Researcher: The target is an FHA domain-containing protein: MFFLCIYKGKERMIEVERRQIIIGRPSSSLGHPDLNLQPDKNVSRRHARIFLKDGCYWIEDLGSRLGVLVNGLRVKDPRRVTFGDRILIGRTEVRMVSTELQK

The starting antibody Fv, numbered sequentially along each chain, is: VH: QVQLVQSGAEVKKPGSSVKVSCRASGGTFSDYAFSWVRQAPGQGLEWMGGIDLEYGTTHYAQKFQGRVTITADASTSTAYMELSSLRSEDTAVYYCARGGADYYTENRYGASSLSYWGQGTLVTVSS VL: AIRMTQSPSSVSASVGDRVTITCRASQSIKIFVAWYQQKPGKAPKLLIYSALLLKSGVPSRFSGSGSGTDFTLTISSLQPEDFATYYCQQAFSYPITFGPGTKVDIK

The two are predicted to dock like this:
């Protein structure tokens, strides 16, 4: 799966091949997250996770300092997320990118 | 605003060398990758090589390996391409272009699409 | 190095036509293809990157699709300013390689 990450106007496309994706910043005690948002200091070391459940992707806040927004709405409990949703983590916008679309 | 300004046209003799400069403005110079792409008259685009300043790596197309040297000077925000042992078939427009890795994985990073281009530098090799 | 081919080598079309250009990689490049427009005497201009992402300021009549080895650039309604040569480029791995180009002429 690919994630489009936008921070201070810079885009990064990041590939992650996992059923559960830990989103955060690296630390010496916790190691590297699956989706590393390191330039953004507002991102917690273990900020959120995206996981596949019942054929759908879900996002969960892992007790982050600043929380998680999906399309401007705060995530309090795990909620469904899909391609094109605007996920805000720290000051970084994250989107899941589908490679299955034909145009 | 991103701008890439290249040095002026050059006329060179066979067997000599040419060094083309590319001064970049807009953004932080060391965050990007810079490529050199040439185009002979009536021909397509040919990637020669590039320098990725984010990762500190340099890559060359096999055809130019040993003849091309690509460097950068962060203090002047300028990338350079030097091509040695010039031949008449090296007559072309030489472009610098700025990008950055199009993707990252745990163990590697991708090559670059080329978002911004310089105006081109005509290098003519004739006796 | 990853070889890139394009088809057709040229096309003649009328204003308003739908134009489709294809690009094929010699091995999988996933989604990492870019498309460029180049007019005579000018530097190339990036249109599309990562197969489907439109660069800022590029008209919405340009679109891209594909994954793996086969990729398509589409101009939904050709305009007079779309006369140009179009190049694909793989951004999957170094060395960077371009397709040979497709020239689009008005009929």
């Amino acid at each position: 799966m690919f994630f489009l990450c936008i921070y201070k106007g810079k885009e990064r496309m990041i590939e992650v091949e996992r059923r559960q994706i830990i989103i955060g910043r690296p630390s010496s005690s916790l190691g590297h997250p699956d989706l590393n948002l390191q330039p953004d200091k507002n991102v917690s070391r273990r900020h959120a996770r995206i996981f596949l459940k019942d054929g759908c992707y879900w996002i969960e806040d892992l007790g982050s300092r600043l929380g998680v927004l999906v399309n401007g709405l705060r995530v309090k409990d795990p909620r469904r997320v899909t391609f094109g949703d605007r996920i805000l983590i720290g000051r970084t916008e994250v989107r899941m990118v589908s490679t299955e679309l034909q145009k | 605003q991103v701008q890439l300004v290249q040095s002026g046209a050059e006329v060179k003799k066979p067997g000599s060398s040419v060094k083309v400069s590319c001064r970049a403005s807009g953004g932080t110079f060391s965050d990007y990758a810079f490529s050199w792409v040439r185009q002979a008259p009536g021909q397509g685009l040919e990637w020669m090589g590039g320098i990725d300043l984010e990762y500190g790596t340099t890559h060359y197309a096999q055809k130019f390996q040993g003849r091309v040297t690509i460097t950068a000077d962060a203090s002047t925000s300028t990338a350079y391409m030097e091509l040695s042992s010039l031949r008449s078939e090296d007559t072309a427009v030489y472009y610098c272009a700025r990008g950055g890795a199009d993707y990252y994985t745990e163990n590697r990073y991708g090559a670059s699409s080329l978002s911004y281009w310089g105006q081109g530098t005509l290098v003519t090799v004739s006796s | 190095a990853i070889r890139m081919t394009q088809s057709p080598s040229s096309v003649s079309a009328s204003v308003g036509d739908r134009v489709t250009i294809t690009c094929r990689a010699s091995q999988s490049i996933k989604i990492f293809v870019a498309w460029y427009q180049q007019k005579p005497g000018k530097a190339p201009k990036l249109l599309i990157y990562s197969a489907l992402l439109l660069k800022s300021g590029v008209p919405s009549r340009f679109s891209g699709s594909g994954s793996g080895t086969d990729f398509t650039l589409t101009i939904s309604s050709l305009q007079p300013e779309d006369f140009a040569t179009y190049y694909c480029q793989q951004a999957f791995s170094y060395p960077i390689t371009f397709g040979p180009g497709t020239k689009v002429d008005i009929k």

Modeller: All structures and outcomes here are computed predictions, untested by experiment.

Researcher: Characterise the binding outcome of heavy p.Tyr55Asp and p.Asp102Met with light p.Tyr49Asn and p.Leu53Phe.

Modeller: Light Tyr49 packs against and hydrogen-bonds to target Glu11. Heavy Asp102 and light Leu53 graze target Met13; heavy Tyr55 has no lasting contact. Predicted binding is impaired. The mutant has no reliable pose, perhaps partly because asparagine is too short to reach Glu11.

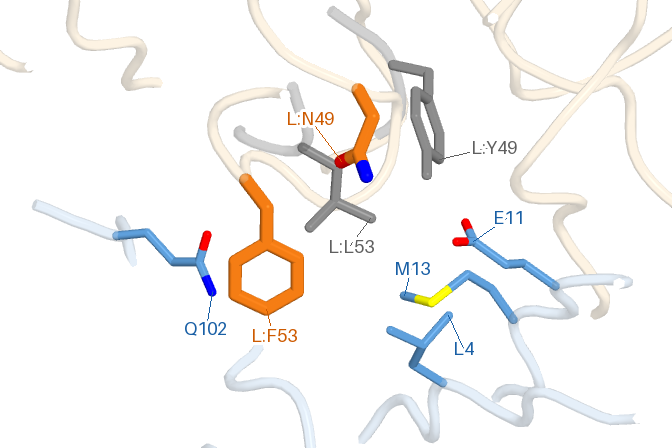
Light p.Leu53Phe and p.Tyr49Asn, old side chains gray and new orange, with target Leu4, Glu11 and Met13 in blue. Throughout, dashed lines are the polar contacts of just the one model drawn; some don't hold up in repeat predictions, and the text doesn't count them.

Researcher: Can heavy p.Tyr55Ile and p.Tyr103Gly with light p.Ile31Asp and p.Leu53Phe out-bind the starting design?

Modeller: Heavy Tyr103 rests on target Met13, and light Ile31 on target Phe2 and Thr99; the other two contribute little contact. No, it is predicted to fall short. Its placement is uncertain, but removing a ring and adding charge probably weakens hydrophobic packing.

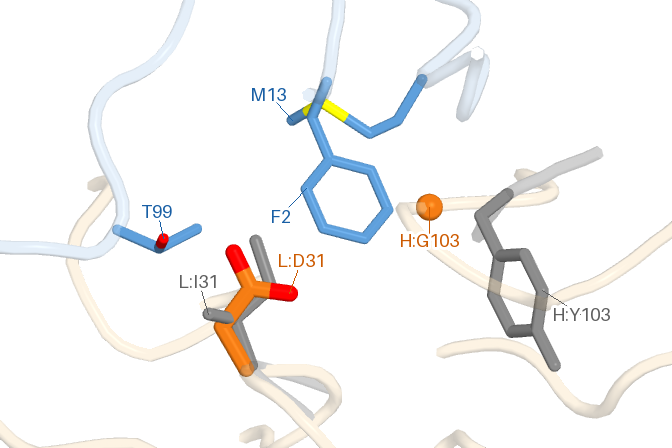
Heavy p.Tyr103Gly and light p.Ile31Asp, overlaid on the earlier pose, with target Phe2, Met13 and Thr99.

Researcher: Evaluate the effect on affinity of heavy p.Ala101Val, p.Asp102Glu and p.Glu106Gly with light p.Leu52Asn.

Modeller: Heavy Asp102 grazes target Met13, and heavy Glu106 target Arg18; the others make no stable contact. Predicted affinity increases greatly, making this the best design so far.

The pose shifts. Heavy Val101 packs against target Glu11, Arg12 and Met13, while heavy Glu102 forms salt bridges with target Lys10 and Arg12. Backbone hydrogen bonds join heavy Glu102 to target Glu11 and Met13, and heavy Gly106 to target Glu15. Heavy Asn107 gains a hydrogen bond to target Asn36, light Tyr49 loses its own to Glu11, and light Asn52 skims target Ser98 and Glu100. Extended pairing between CDR-H3 and the target strand probably explains the gain, though no edit is isolated.

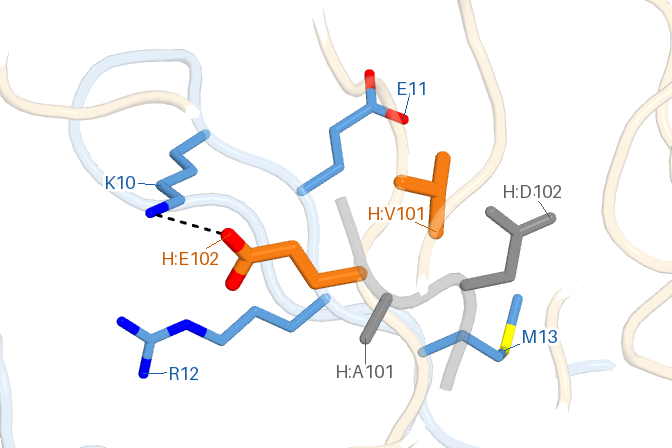
Heavy p.Asp102Glu and p.Ala101Val with target Lys10 through Met13.

Researcher: Is the mutant with heavy p.Tyr32Arg, p.Gly100Ser, p.Val101Thr and p.Tyr104Asp predicted to improve on that?

Modeller: Heavy Tyr104 packs against target Arg12 and Ile14 and pairs its backbone with target Met13 and Glu15. Heavy Val101 covers the same strand, while heavy Tyr32 and Gly100 brush target Gly9 and Glu11, respectively. No, a large step backward. No dependable pose emerges; polar replacements may spoil the packing.

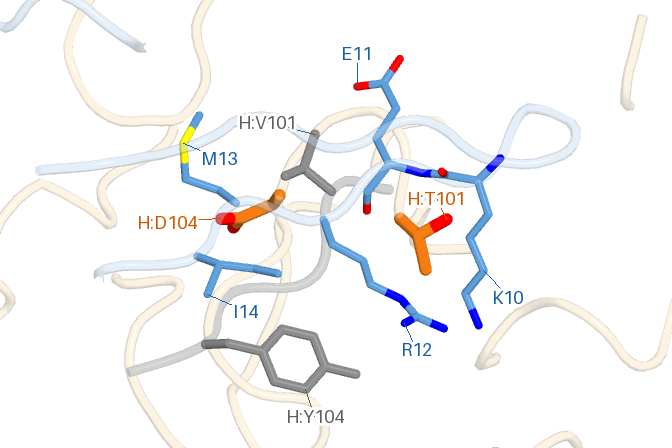
Heavy p.Tyr104Asp and p.Val101Thr, overlaid on the earlier pose, with target Lys10 through Ile14.

Researcher: Characterise the outcome of heavy p.Tyr104Asn and p.Gly106Met.

Modeller: Both original residues hydrogen-bond to the target Glu15 backbone. Modelled binding is severely impaired. The pose is unresolved, but losing the ring or glycine's flexibility could disrupt strand pairing.

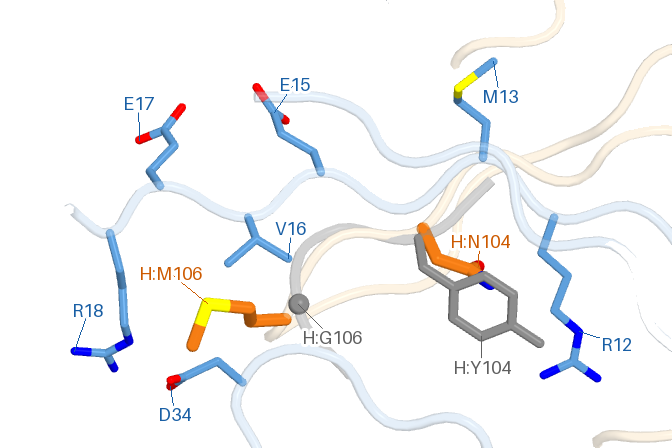
Heavy p.Tyr104Asn and p.Gly106Met with target Arg12, Met13 and Glu15.

Researcher: Can heavy p.Tyr104Trp with light p.Phe32Glu out-bind the best design so far?

Modeller: Heavy Tyr104 lies against target Arg12 and Ile14, and light Phe32 against target Phe2. No, it is predicted to fall far short. Tryptophan keeps tyrosine's contacts, whereas glutamate loses Phe2, suggesting that lost aromatic packing is the likelier cause.

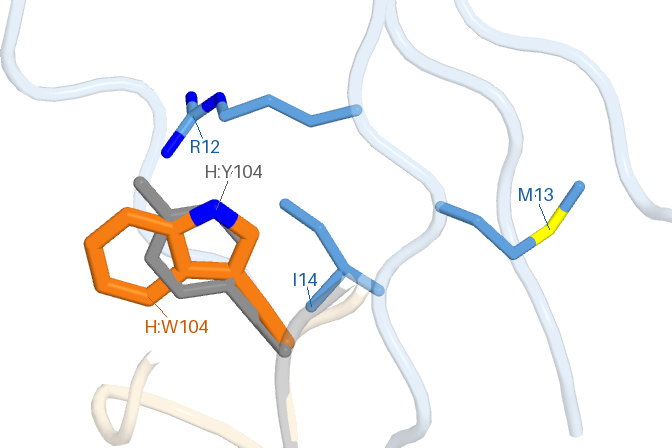
Heavy p.Tyr104Trp with target Arg12, Met13 and Ile14.

Researcher: Evaluate how heavy p.Gly106Arg and p.Asn107Gly affect affinity.

Modeller: Heavy Gly106 hydrogen-bonds to target Glu15, and heavy Asn107 to target Asn36. Computed affinity decreases sharply. Both bonds disappear, and new contacts, from heavy Thr105 to target Glu15 and light Lys30 to target Phe2, apparently cannot compensate.

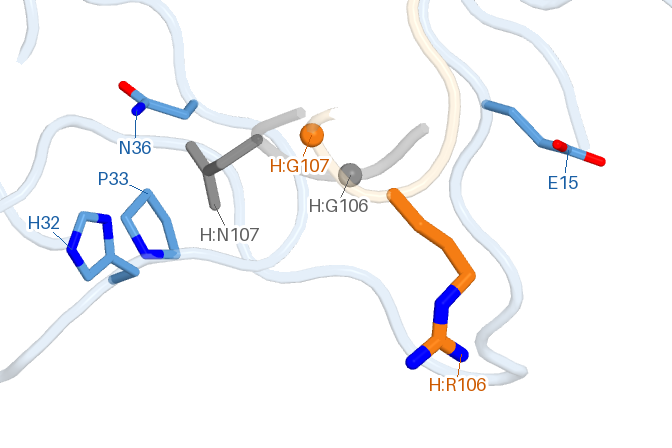
Heavy p.Gly106Arg and p.Asn107Gly with target Glu15, His32, Pro33 and Asn36.

Researcher: Are heavy p.Ser112Thr and p.Ser113Thr predicted to be an improvement?

Modeller: Neither serine steadily contacts the target. Yes, an improvement, and both edits carry forward. The threonines also stay off the target, while heavy Asn107 gains packing against target His32 and heavy Val101 loses it against target Met13. Their branched side chains may adjust the loop's shape.

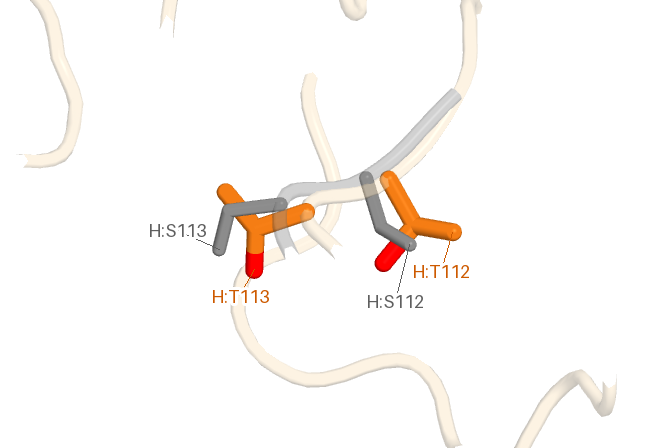
Heavy p.Ser112Thr and p.Ser113Thr, with no target residue close enough to draw.

Researcher: Characterise the outcome of heavy p.Gly100Phe and p.Tyr104Asp with light p.Phe32Gln and p.Leu53His.

Modeller: Heavy Tyr104 covers target Arg12 and Ile14, and light Phe32 target Phe2. Heavy Gly100 and light Leu53 skim target Glu11 and Met13, respectively. Predicted binding is greatly impaired. The mutant cannot be placed reliably, plausibly because both packing rings are gone.

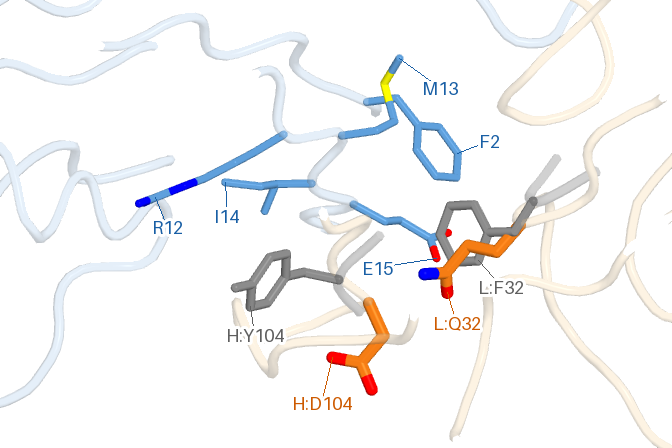
Heavy p.Tyr104Asp and light p.Phe32Gln with target Phe2, Arg12 and Ile14.

Researcher: Can heavy p.Arg108Lys, p.Tyr109Pro, p.Gly110Leu and p.Ser115Ala out-bind the best design so far?

Modeller: None of these positions holds a lasting target contact. Yes, the mutant is predicted to bind better, and it becomes the best design so far. The replacements make no stable contact either, though heavy Val101 regains target Met13. Proline might stiffen the loop, but the contacts leave the gain largely unexplained.

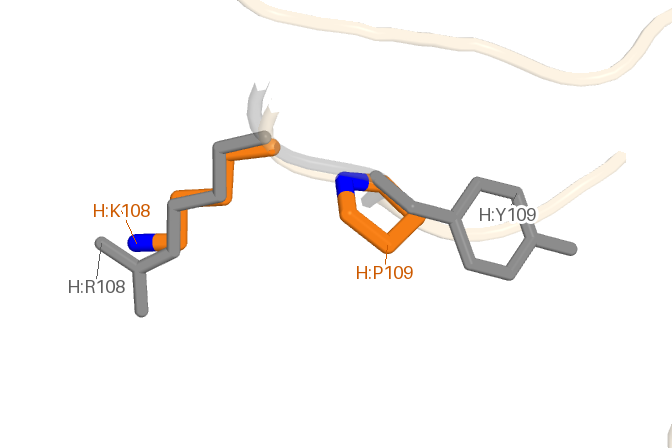
Heavy p.Arg108Lys and p.Tyr109Pro, with no target residue close enough to draw.

Researcher: Evaluate the effect of heavy p.Glu54Tyr with light p.Ile31Asn, p.Tyr49Arg and p.Asn52Asp.

Modeller: Heavy Glu54 forms a salt bridge with target Lys10, and light Ile31 sits against target Phe2 and Thr99. Light Tyr49 grazes target Leu4, and light Asn52 target Ser98 and Glu100. Expected affinity decreases. Light Arg49 gains a salt bridge to target Glu11, but heavy Tyr54 only brushes Lys10, light Asn31 scarcely reaches Phe2, and light Asp52 loses contact. The losses seem to outweigh the new bridge.

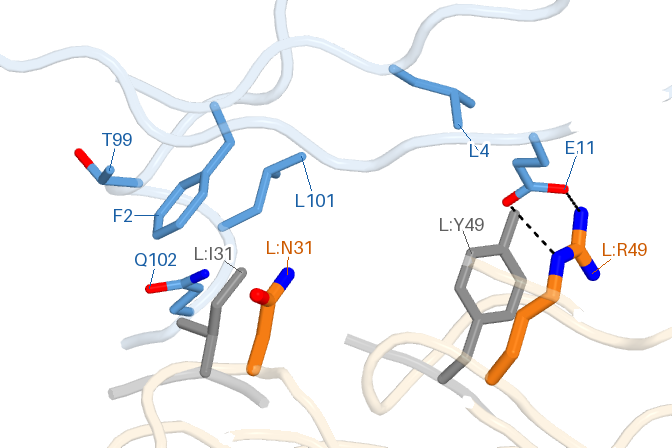
Light p.Ile31Asn and p.Tyr49Arg with target Phe2, Leu4, Glu11 and Thr99.

Researcher: Are heavy p.Tyr103Arg, p.Gly106Ser and p.Asn107Lys with light p.Tyr49Trp a predicted improvement?

Modeller: The original heavy residues engage target Met13, Glu15 and Asn36, respectively; light Tyr49 skims target Leu4. No, a large step backward. Light Trp49 packs against Leu4 and Met13, but heavy Arg103 only grazes Met13, heavy Ser106 and Lys107 disengage, and heavy Tyr104 loses target Ile14 and Glu15. This end of the pairing appears to peel away.

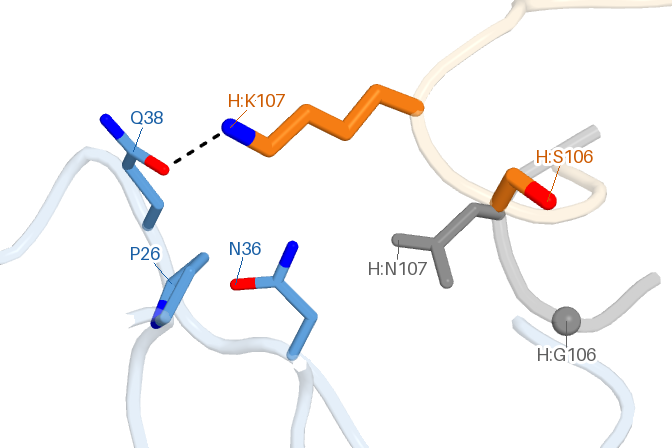
Heavy p.Asn107Lys and p.Gly106Ser, the old binder overlaid on the new pose, with target Pro26, Asn36 and Gln38.

Researcher: Characterise the outcome of heavy p.Tyr104Asp and p.Gly106Leu with light p.Phe32Arg and p.Asn52Gly.

Modeller: Both heavy positions pair with the target strand, light Phe32 meets target Phe2, and light Asn52 brushes target Ser98 and Glu100. Computed binding is severely impaired. No trustworthy pose remains, probably because pairing and aromatic packing suffer together.

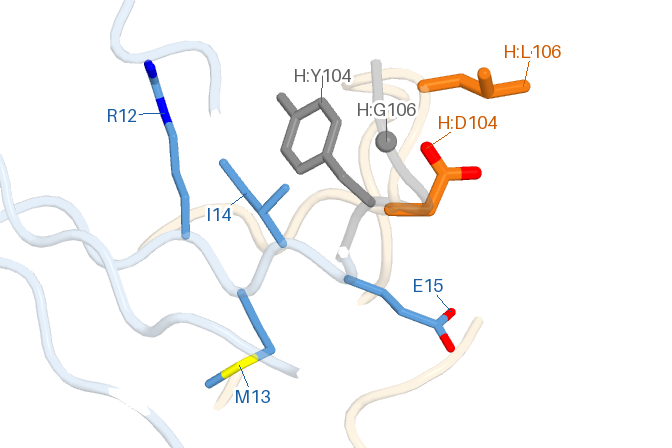
Heavy p.Tyr104Asp and p.Gly106Leu with target Arg12 through Glu15.

Researcher: Can heavy p.Val101Met, p.Tyr103His and p.Tyr104Trp with light p.Asn52His out-bind the best design so far?

Modeller: The heavy residues pack along target Glu11 through Ile14, while light Asn52 makes only glancing contacts. No, it is predicted to fall short. Heavy Met101 adds target Leu4, light His52 reaches target Leu101, and heavy Trp104 preserves tyrosine's contacts. However, heavy His103 hardly meets target Met13, so its smaller, more polar ring may be responsible.

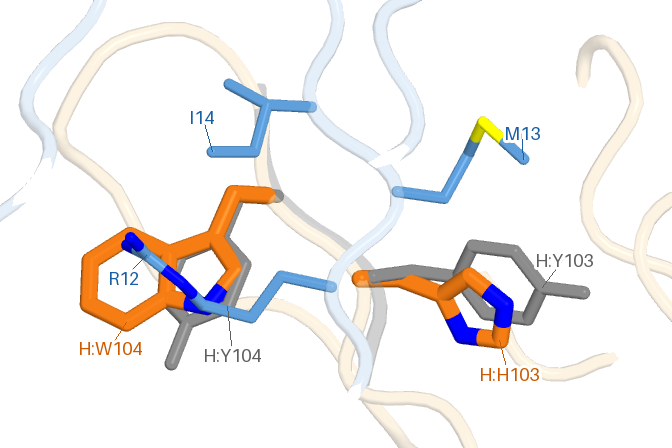
Heavy p.Tyr104Trp and p.Tyr103His with target Arg12, Met13 and Ile14.

Researcher: Evaluate the effect of heavy p.Thr105Ile with light p.Leu53Ala.

Modeller: Heavy Thr105 grazes target Glu15, and light Leu53 target Met13. There is no discernible effect on predicted affinity, so neither edit is kept. Isoleucine still only grazes Glu15 and alanine loses contact, suggesting both side chains are peripheral.

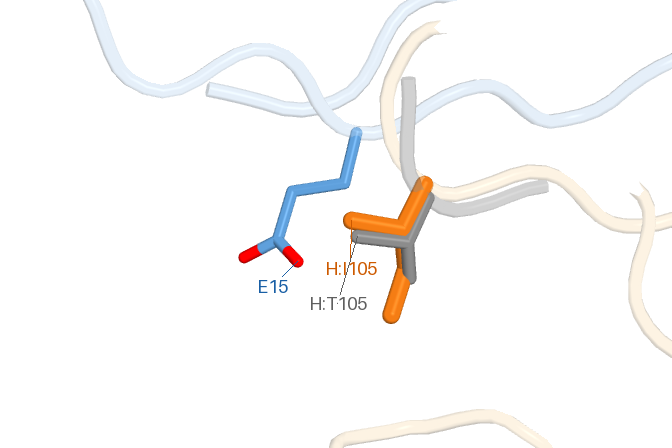
Heavy p.Thr105Ile with target Glu15.

Researcher: Which design is best overall?

Modeller: It combines heavy p.Ala101Val, p.Asp102Glu, p.Glu106Gly, p.Arg108Lys, p.Tyr109Pro, p.Gly110Leu, p.Ser112Thr, p.Ser113Thr and p.Ser115Ala with light p.Leu52Asn. Its interface is confidently modelled, and it is predicted to bind far better than the start.

Its sequence is: VH: QVQLVQSGAEVKKPGSSVKVSCRASGGTFSDYAFSWVRQAPGQGLEWMGGIDLEYGTTHYAQKFQGRVTITADASTSTAYMELSSLRSEDTAVYYCARGGVEYYTGNKPLATTLAYWGQGTLVTVSS VL: AIRMTQSPSSVSASVGDRVTITCRASQSIKIFVAWYQQKPGKAPKLLIYSANLLKSGVPSRFSGSGSGTDFTLTISSLQPEDFATYYCQQAFSYPITFGPGTKVDIK

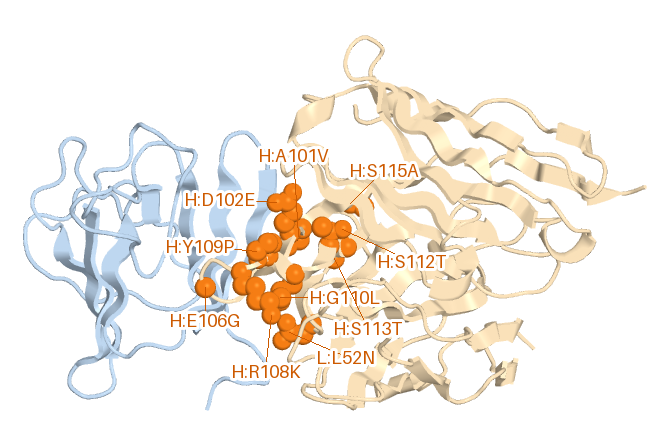
The final complex, target pale blue and binder pale orange, with changed side chains as orange spheres.

Researcher: What does this target want from a binder?

Modeller: The predictions favor a CDR-H3 whose backbone pairs with target Glu11, Met13 and Glu15. On the heavy chain, that means compact, nonpolar Val101, aromatic Tyr103 over target Met13, Tyr104 over target Arg12 and Ile14, flexible Gly106, and Asn107 hydrogen-bonding to target Asn36. Acidic heavy Glu54 and Glu102 complement target Lys10, while basic light Lys30 complements target Glu15 and Glu17. Hydrophobic light Ile31 and Phe32 cover target Phe2. Changes in the non-contacting part of CDR-H3 can also help.

Because the edits come in groups, individual preferences remain inferences. The predictions favor avoiding small polar residues at heavy 104, replacements for heavy Tyr103 or Gly106, and polar or charged residues at light 31 and 32.